User: The target is cytidine deaminase from the Terrabacteria group.

Target sequence: MNGFEQLLAAARAAVAPRQLSETAACGTVGAAIETAGGDVFVGICVDTASSMGFCAEHSAAAAMLTAGQSEIMRIVAVDRHGAVLPPCGRCREFIIQLNAANADTLVMLDSDRSIPLRELLPFR

Starting minibinder sequence: GMAEKLEELIELVKEYDDEVDKEEVIKRLEEILKEVDEEEISEYNRINLKFLISNMIDNLKNGEYPYSKDDIYYVIKLLLRILKQ

Here is the predicted structure of the unmutated complex.
Amino acid sequence: MNGFEQLLAAARAAVAPRQLSETAACGTVGAAIETAGGDVFVGICVDTASSMGFCAEHSAAAAMLTAGQSEIMRIVAVDRHGAVLPPCGRCREFIIQLNAANADTLVMLDSDRSIPLRELLPFR
Amino acid sequence: GMAEKLEELIELVKEYDDEVDKEEVIKRLEEILKEVDEEEISEYNRINLKFLISNMIDNLKNGEYPYSKDDIYYVIKLLLRILKQ
């Protein structure tokens, strides 16, 4: 798994579904980031009415940024059943903007495959 | 300390053949959770370790993902890694 074993475990352990209010919930998706320095950060999704929430990858990246790091070696997200979820288009663009080196971030697509983030971005 | 207990838990998990005694793992994680406040680590890592250990305990008891021996092994390795980062 190209060194994703611990990171996948981190994403799965981060899943913690809970209702926040009538219009908001969090934690049905967990994500984990391994930085170039070898540190691990986790995050959970936030879902709201009117689409004001954000993906688990954004949460994990915010934790990483708060710790002063921005270069990502590996990233993975999972649903509440432990299944790998590839990042959405907003997450792909967000991550690459944080650091030009993140074009090389390895993204886990499913339990068997990972590819560099640049391969998921549209042309043009 | 907490590192020693995590290493002992890794060795315990390795000795299981196919099925892990989840109740024993939960018991050990609950003991480890009590020690997080005594560790000389950043407040972020302390909060993160408490979050992950508590979630792992809950997920072993009531979670939808069926943790295998290997899954448990890798979570414990992750906890050691975070403890030292």
């Amino acid at each position: 798994m190209n060194g994703f074993e611990q990171l996948l475990a981190a994403a799965r352990a981060a899943v913690a579904p809970r209702q926040l209010s009538e219009t908001a919930a969090c934690g049905t998706v967990g994500a984990a980031i391994e930085t170039a320095g070898g540190d691990v950060f986790v995050g959970i999704c936030v879902d709201t009415a009117s689409s004001m929430g954000f993906c688990a990858e954004h949460s994990a990246a915010a934790a990483m940024l708060t710790a002063g790091q921005s270069e990502i070696m590996r990233i993975v997200a999972v649903d509440r059943h432990g299944a790998v979820l590839p990042p959405c288009g907003r997450c792909r663009e967000f991550i690459i903007q944080l650091n030009a080196a993140n074009a090389d971030t390895l993204v886990m697509l499913d339990s068997d495959r990972s590819i560099p983030l640049r391969e998921l971005l549209p042309f043009r | 300390g907490m590192a020693e207990k995590l290493e002992e838990l890794i060795e315990l998990v390795k000795e299981y053949d196919d099925e892990v005694d989840k109740e024993e793992v939960i018991k050990r994680l609950e003991e480890i959770l009590k020690e997080v406040d005594e560790e000389e680590i950043s407040e972020y890592n302390r909060i993160n370790l408490k979050f992950l250990i508590s979630n792992m305990i809950d997920n072993l008891k009531n979670g939808e993902y069926p943790y295998s021996k290997d899954d448990i092994y890798y979570v414990i390795k992750l906890l050691l890694r975070i403890l030292k980062q």

Expert: All structures and binding changes described here are predicted, not measured.

User: In the first round, is the binder with p.Phe51Leu and p.Tyr65Val worse at binding than the starting template?

Expert: Yes, it is predicted to be far worse. In the template, Phe51 on helix 3 rests against target Ala14 and Val42, while loop residue Tyr65 hydrogen-bonds to target Arg12 and lies against Arg12, His81 and Gly82. The variant cannot be placed reliably. Smaller side chains probably leave both patches underfilled, but neither mutation can be blamed alone.

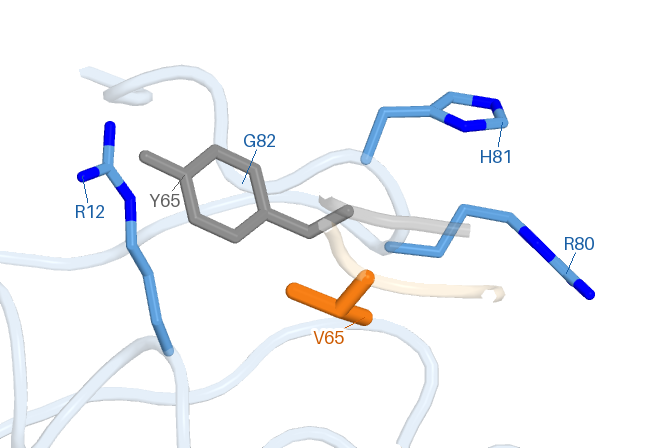
The p.Tyr65Val site, with the old side chain gray, the new one orange, and target Arg12, Arg80, His81 and Gly82 blue. Only one of the repeated predictions is pictured each time, with dashes for its possible hydrogen bonds; the text counts only contacts that most of the models share.

User: Is the variant with p.Phe51Leu and p.Glu64Asp a stronger binder?

Expert: No, it is modelled as weaker. Leu51 only grazes target Val42. In the loop, Asp64 keeps the salt bridge to target Arg80 but touches His81 without the former hydrogen bond. Both replacements have less reach, so either could contribute.

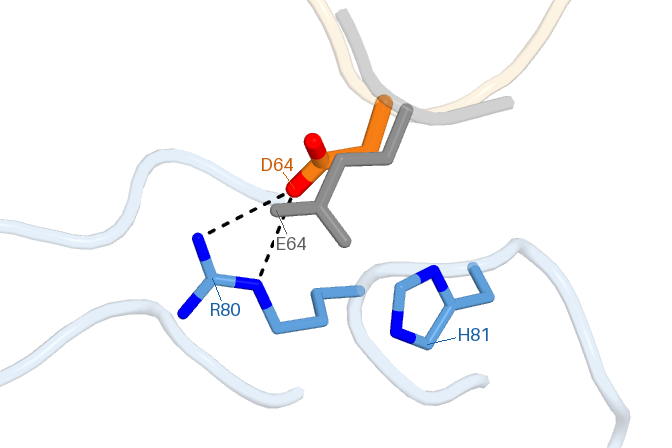
The p.Glu64Asp site with target Arg80 and His81.

User: Does p.Tyr74Phe make the binder stickier?

Expert: No, it is predicted to be about equally sticky, so the template stays. Either ring on helix 4 leans on target Glu5, suggesting that the hydroxyl adds little.

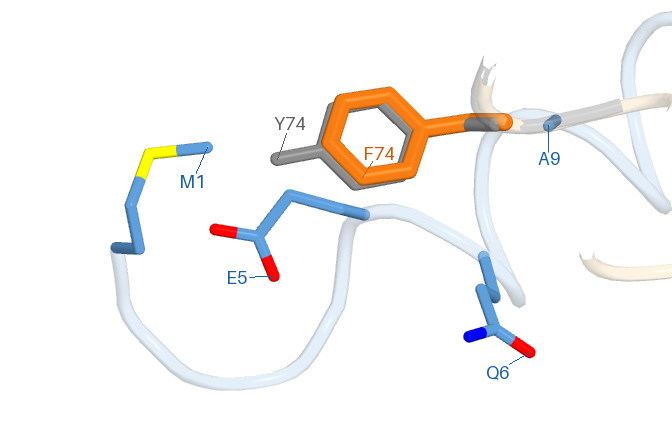
The p.Tyr74Phe site with target Met1, Glu5, Gln6 and Ala9.

User: True or false: p.Leu52Glu would cost the binder some binding.

Expert: True, the predicted loss is large. Leu52 on helix 3 sits against target Ala13 and Val42, and the variant has no dependable bound arrangement. Burying a charge against these nonpolar side chains is probably costly.

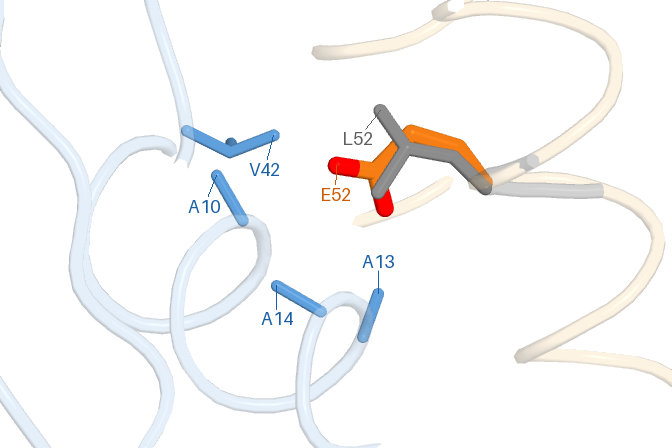
The p.Leu52Glu variant laid onto the template's pose, with target Ala10, Ala13, Ala14 and Val42.

User: Identify the impact of p.Glu64Tyr on binding strength.

Expert: Computed binding strength decreases. Glu64 forms a salt bridge with target Arg80 and a hydrogen bond with His81, whereas tyrosine rests on target Pro17. Binder Val75 gains contact with target Ala13, but the new packing apparently cannot replace the charge pair.

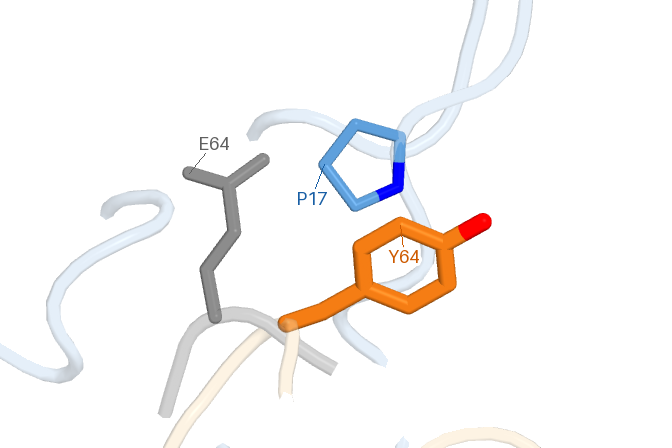
The p.Glu64Tyr site with target Pro17, the old binder laid onto the new pose.

User: Is the variant with p.Asn55Phe and p.Tyr65Thr worse at binding than the template?

Expert: Yes, it is expected to be much worse. Asn55 on helix 3 hydrogen-bonds to the backbone of target Ala13 and Ala14, which phenylalanine's side chain cannot do. Threonine probably cannot span Tyr65's patch either. No trustworthy complex emerges, and the two effects cannot be separated.

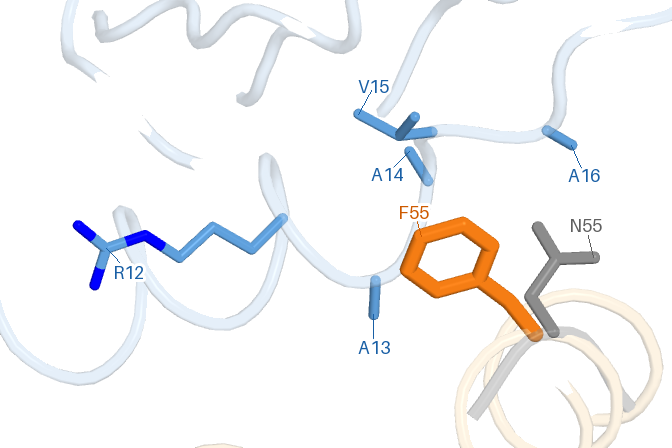
The p.Asn55Phe site, with the variant laid onto the template's pose beside target Arg12 through Ala16.

User: Is the p.Tyr65Trp variant a stronger binder?

Expert: No, it is predicted to be weaker. Tryptophan still touches target Arg12 but loses the hydrogen bond to it and the contacts with His81 and Gly82. Binder Glu64 also loses its bond to target His81. Tyrosine's shape and hydroxyl seem to suit this site better than a larger ring.

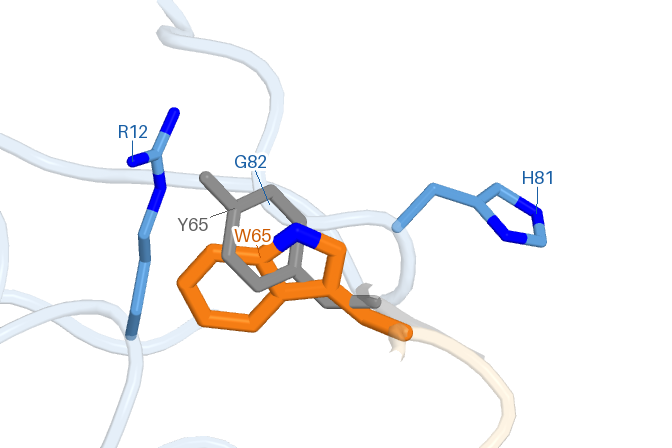
The p.Tyr65Trp site with target Arg12, His81 and Gly82.

User: Does p.Asn48Gln make the binder stickier?

Expert: Yes, it is modelled as stickier and becomes the template. Asn48 on helix 3 hardly reaches target Val40 and Val42. Glutamine hydrogen-bonds to the backbone of both and nestles against Val42, while binder Leu52 gains contact with target Ala14. The extra methylene apparently brings the amide within reach of the target's strand.

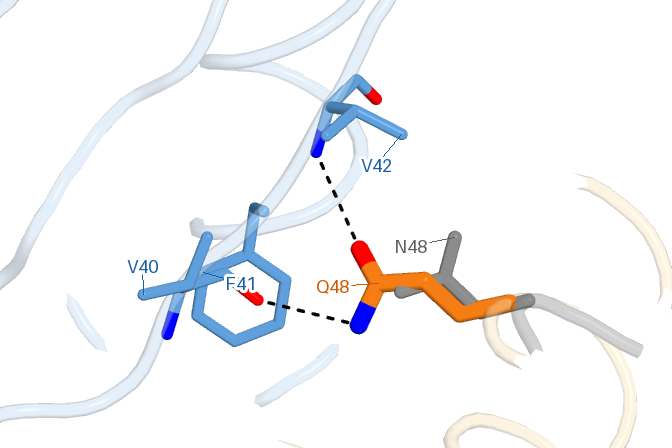
The p.Asn48Gln site with target Val40, Phe41 and Val42.

User: True or false: p.Tyr44Gln would cost this template some binding.

Expert: False; it gains predicted binding, and Gln44 joins Gln48 in the template. Tyr44 on helix 3 lies against target Phe41 and Ala63. Glutamine instead hydrogen-bonds to the backbone of Ala63 and touches Ala67. A well-placed amide may be worth more here than aromatic packing.

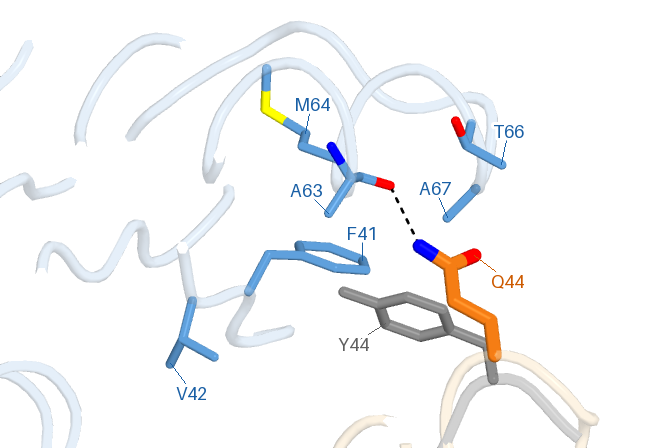
The p.Tyr44Gln site with target Phe41, Ala63, Thr66 and Ala67.

User: Identify the impact of p.Tyr74His on binding strength.

Expert: Predicted strength is essentially unaffected, and the template keeps tyrosine. Histidine meets target Glu5 just as tyrosine does, so the kind of ring appears unimportant.

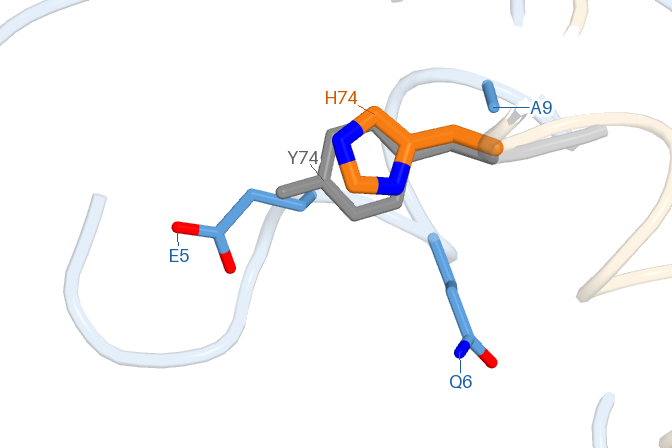
The p.Tyr74His site with target Glu5, Gln6 and Ala9.

User: Is the p.Tyr67Phe variant worse at binding than the template?

Expert: No, it is computed to be equivalent, and the template is unchanged. Without its hydroxyl, this loop residue loses a hydrogen bond to the backbone of target Arg12 but settles against Arg12 and Ala13. Binder Asn59 also replaces Asn55 in bonding to the backbone of target Ala13. These exchanges seem to balance.

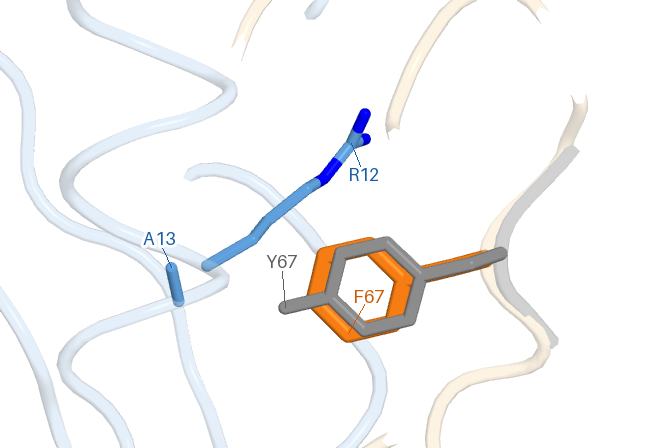
The p.Tyr67Phe site with target Arg12 and Ala13.

User: Is the p.Tyr74Lys variant a stronger binder?

Expert: No, it is expected to be weaker. Lysine still touches target Glu5, but binder Asp71 loses its salt bridge to target Arg12, and binder Val75 and Lys77 lose contact with target Ala9 and Gln6, respectively. The added positive charge may disturb how helix 4 sits, outweighing new contacts along helix 3.

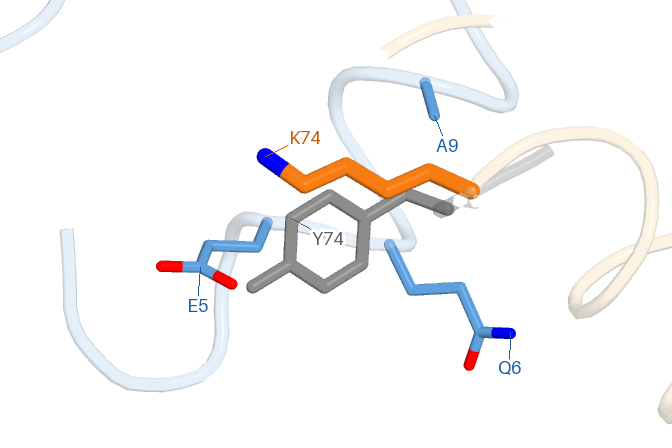
The p.Tyr74Lys site with target Glu5, Gln6 and Ala9.

User: Do p.Leu52Met and p.Arg81Gly together make the binder stickier?

Expert: No, it is predicted to be far less sticky. Methionine keeps leucine's contacts and adds target Ala10. Glycine gives up everything Arg81 supplies from helix 4: a salt bridge to target Glu34, hydrogen bonds to Gln6 and the Gly38 backbone, and packing against Val40. That loss is the likelier cause, although this round does not isolate it.

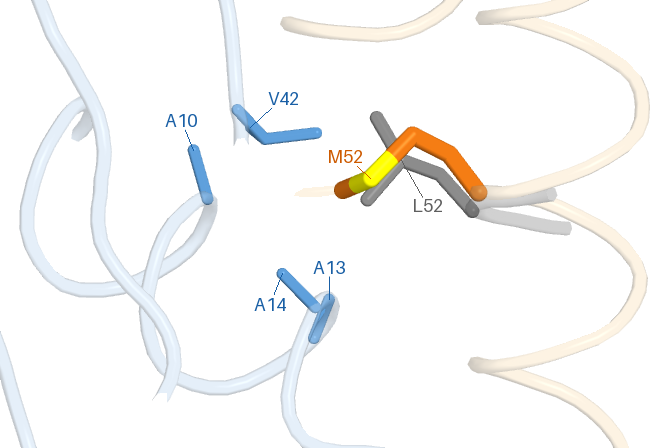
The p.Leu52Met site with target Ala10, Ala13, Ala14 and Val42.

User: True or false: p.Glu64Gly with p.Val75Ile would cost some binding.

Expert: True, modelled binding is lost in part. On helix 4, Ile75 keeps valine's contact with target Ala9 and adds Ala13, but Gly64 cannot pair with target Arg80. Hydrogen bonds also disappear from binder Tyr65 and Tyr67 to target Arg12, and from binder Asn55 to target Ala14. A looser loop could be responsible, as could the bulkier isoleucine.

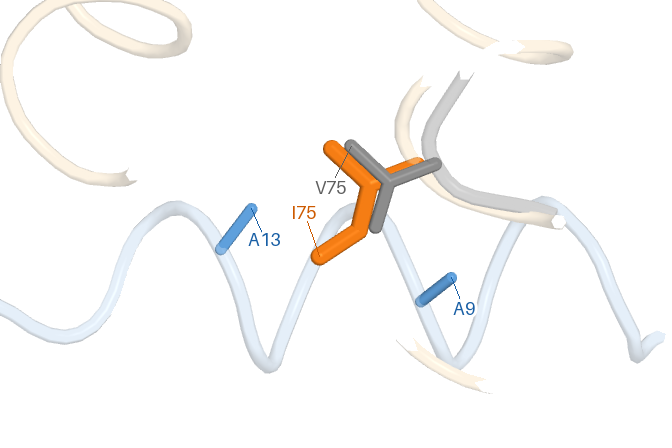
The p.Val75Ile site with target Ala9 and Ala13.

User: Identify the impact of p.Phe51Gln on binding strength.

Expert: Predicted binding strength decreases. Phenylalanine covers target Ala14 and Val42, whereas glutamine makes no lasting contact. Neighboring binder Leu52 also loses touch with target Ala14. This patch seems to favor a large nonpolar ring, consistent with the rounds containing Leu51.

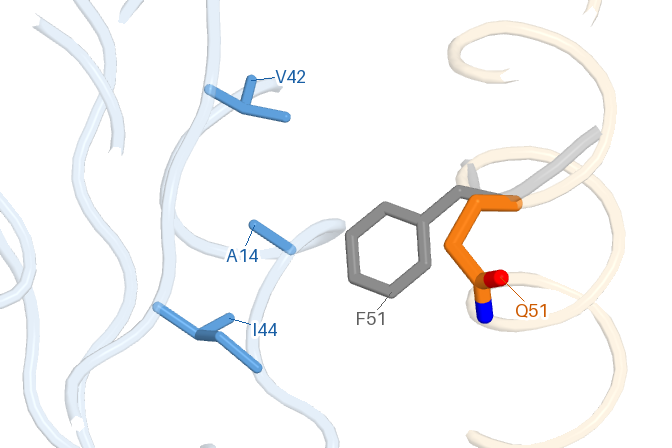
The p.Phe51Gln site with target Ala14, Val42 and Ile44.

User: Is the p.Leu78Asn variant worse at binding than the template?

Expert: Yes, it is computed to be worse. Leu78 on helix 4 contacts target Ala10 and Val40. Asparagine keeps Ala10, loses Val40 and hydrogen-bonds to the side chain and backbone of target Gln6. Those bonds may not repay the cost of stripping water from an amide in a largely nonpolar spot.

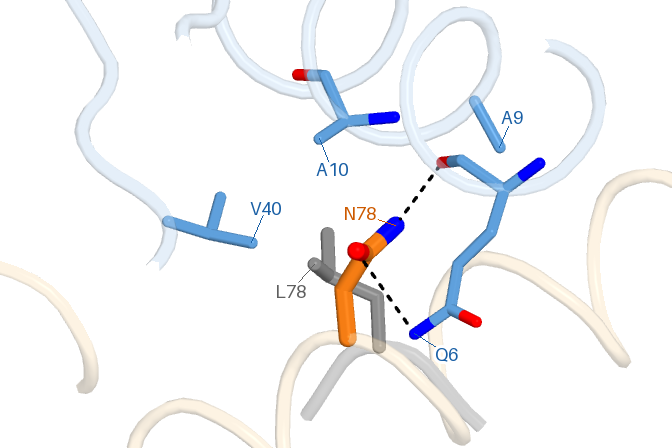
The p.Leu78Asn site with target Gln6, Ala9, Ala10 and Val40.

User: Is the variant with p.Tyr67Phe and p.Leu78Val a stronger binder?

Expert: Yes, it is predicted to be stronger, and both mutations enter the template. Phe67 again trades its hydrogen bond for packing against target Arg12 and Ala13. Val78 keeps target Ala10 and exchanges Val40 for Gln6. Binder Gln44, Phe51 and Val75 gain contacts with target Thr66, Ile44 and Ala13, respectively. Since p.Tyr67Phe alone is neutral, valine seems to make the difference, perhaps by fitting more compactly while staying nonpolar, though it may need Phe67 alongside it.

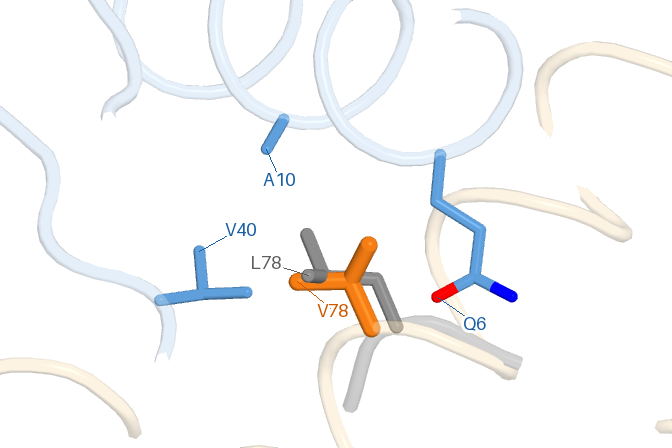
The p.Leu78Val site with target Gln6, Ala10 and Val40.

User: Does p.Tyr74Asp make the binder stickier?

Expert: No, it is modelled as about equally sticky, so tyrosine stays. In this template Tyr74 touches target Glu5 and Gln6, while aspartate touches only Glu5. Tolerance of a short acid beside a glutamate suggests that this contact contributes little.

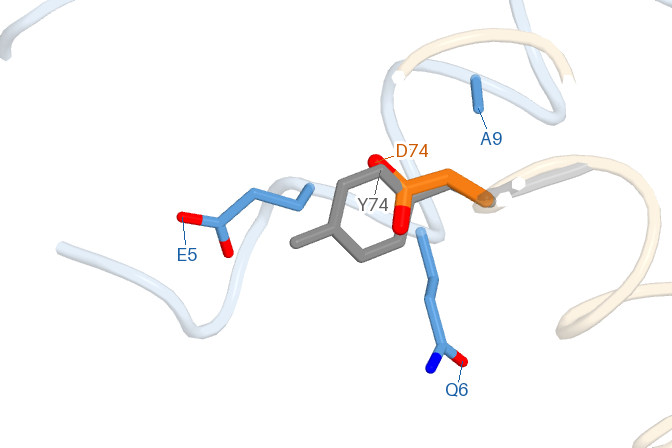
The p.Tyr74Asp site with target Glu5, Gln6 and Ala9.

User: Which design is best overall?

Expert: It is the template carrying p.Tyr44Gln, p.Asn48Gln, p.Tyr67Phe and p.Leu78Val. Its predicted binding is far better than the starting design's, and its interface is modelled with confidence.

Final sequence: GMAEKLEELIELVKEYDDEVDKEEVIKRLEEILKEVDEEEISEQNRIQLKFLISNMIDNLKNGEYPFSKDDIYYVIKVLLRILKQ

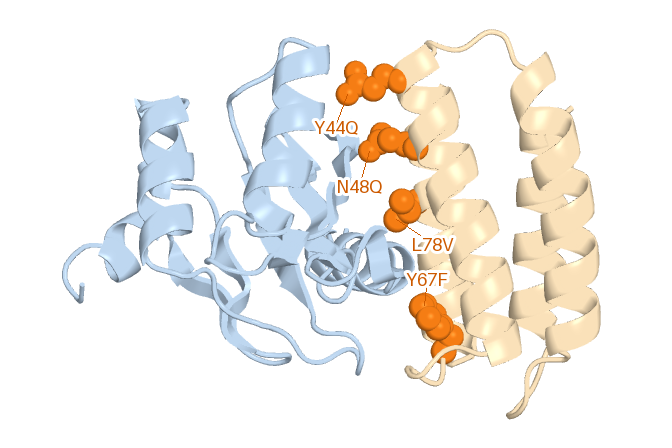
The whole final complex, with the target pale blue, the binder pale orange and side chains that differ from the start as orange spheres.

User: What does this target want from a binder?

Expert: On binder helix 3, the predictions favor amides that reach the target's backbone: Gln44 to Ala63, Gln48 to Val40 and Val42, and Asn55 to Ala13 and Ala14. Between them, aromatic Phe51 and nonpolar Leu52 cover the patch around target Ala14 and Val42.

In the binder's loop, they favor acidic Glu64 opposite target Arg80, and Tyr65 against target Arg12, His81 and Gly82. Position 67 accepts tyrosine or phenylalanine.

On helix 4, they favor a compact nonpolar residue at 78, with binder Asp71 and Arg81 keeping their salt bridges to target Arg12 and Glu34. Position 74 tolerates several rings or aspartate.

The predictions argue against polar or charged replacements at binder positions 51, 52 and 78, removing the acid at 64, tryptophan at 65 and lysine at 74. Replacing Asn55 or Arg81 also looks risky, although that evidence comes only from paired mutations.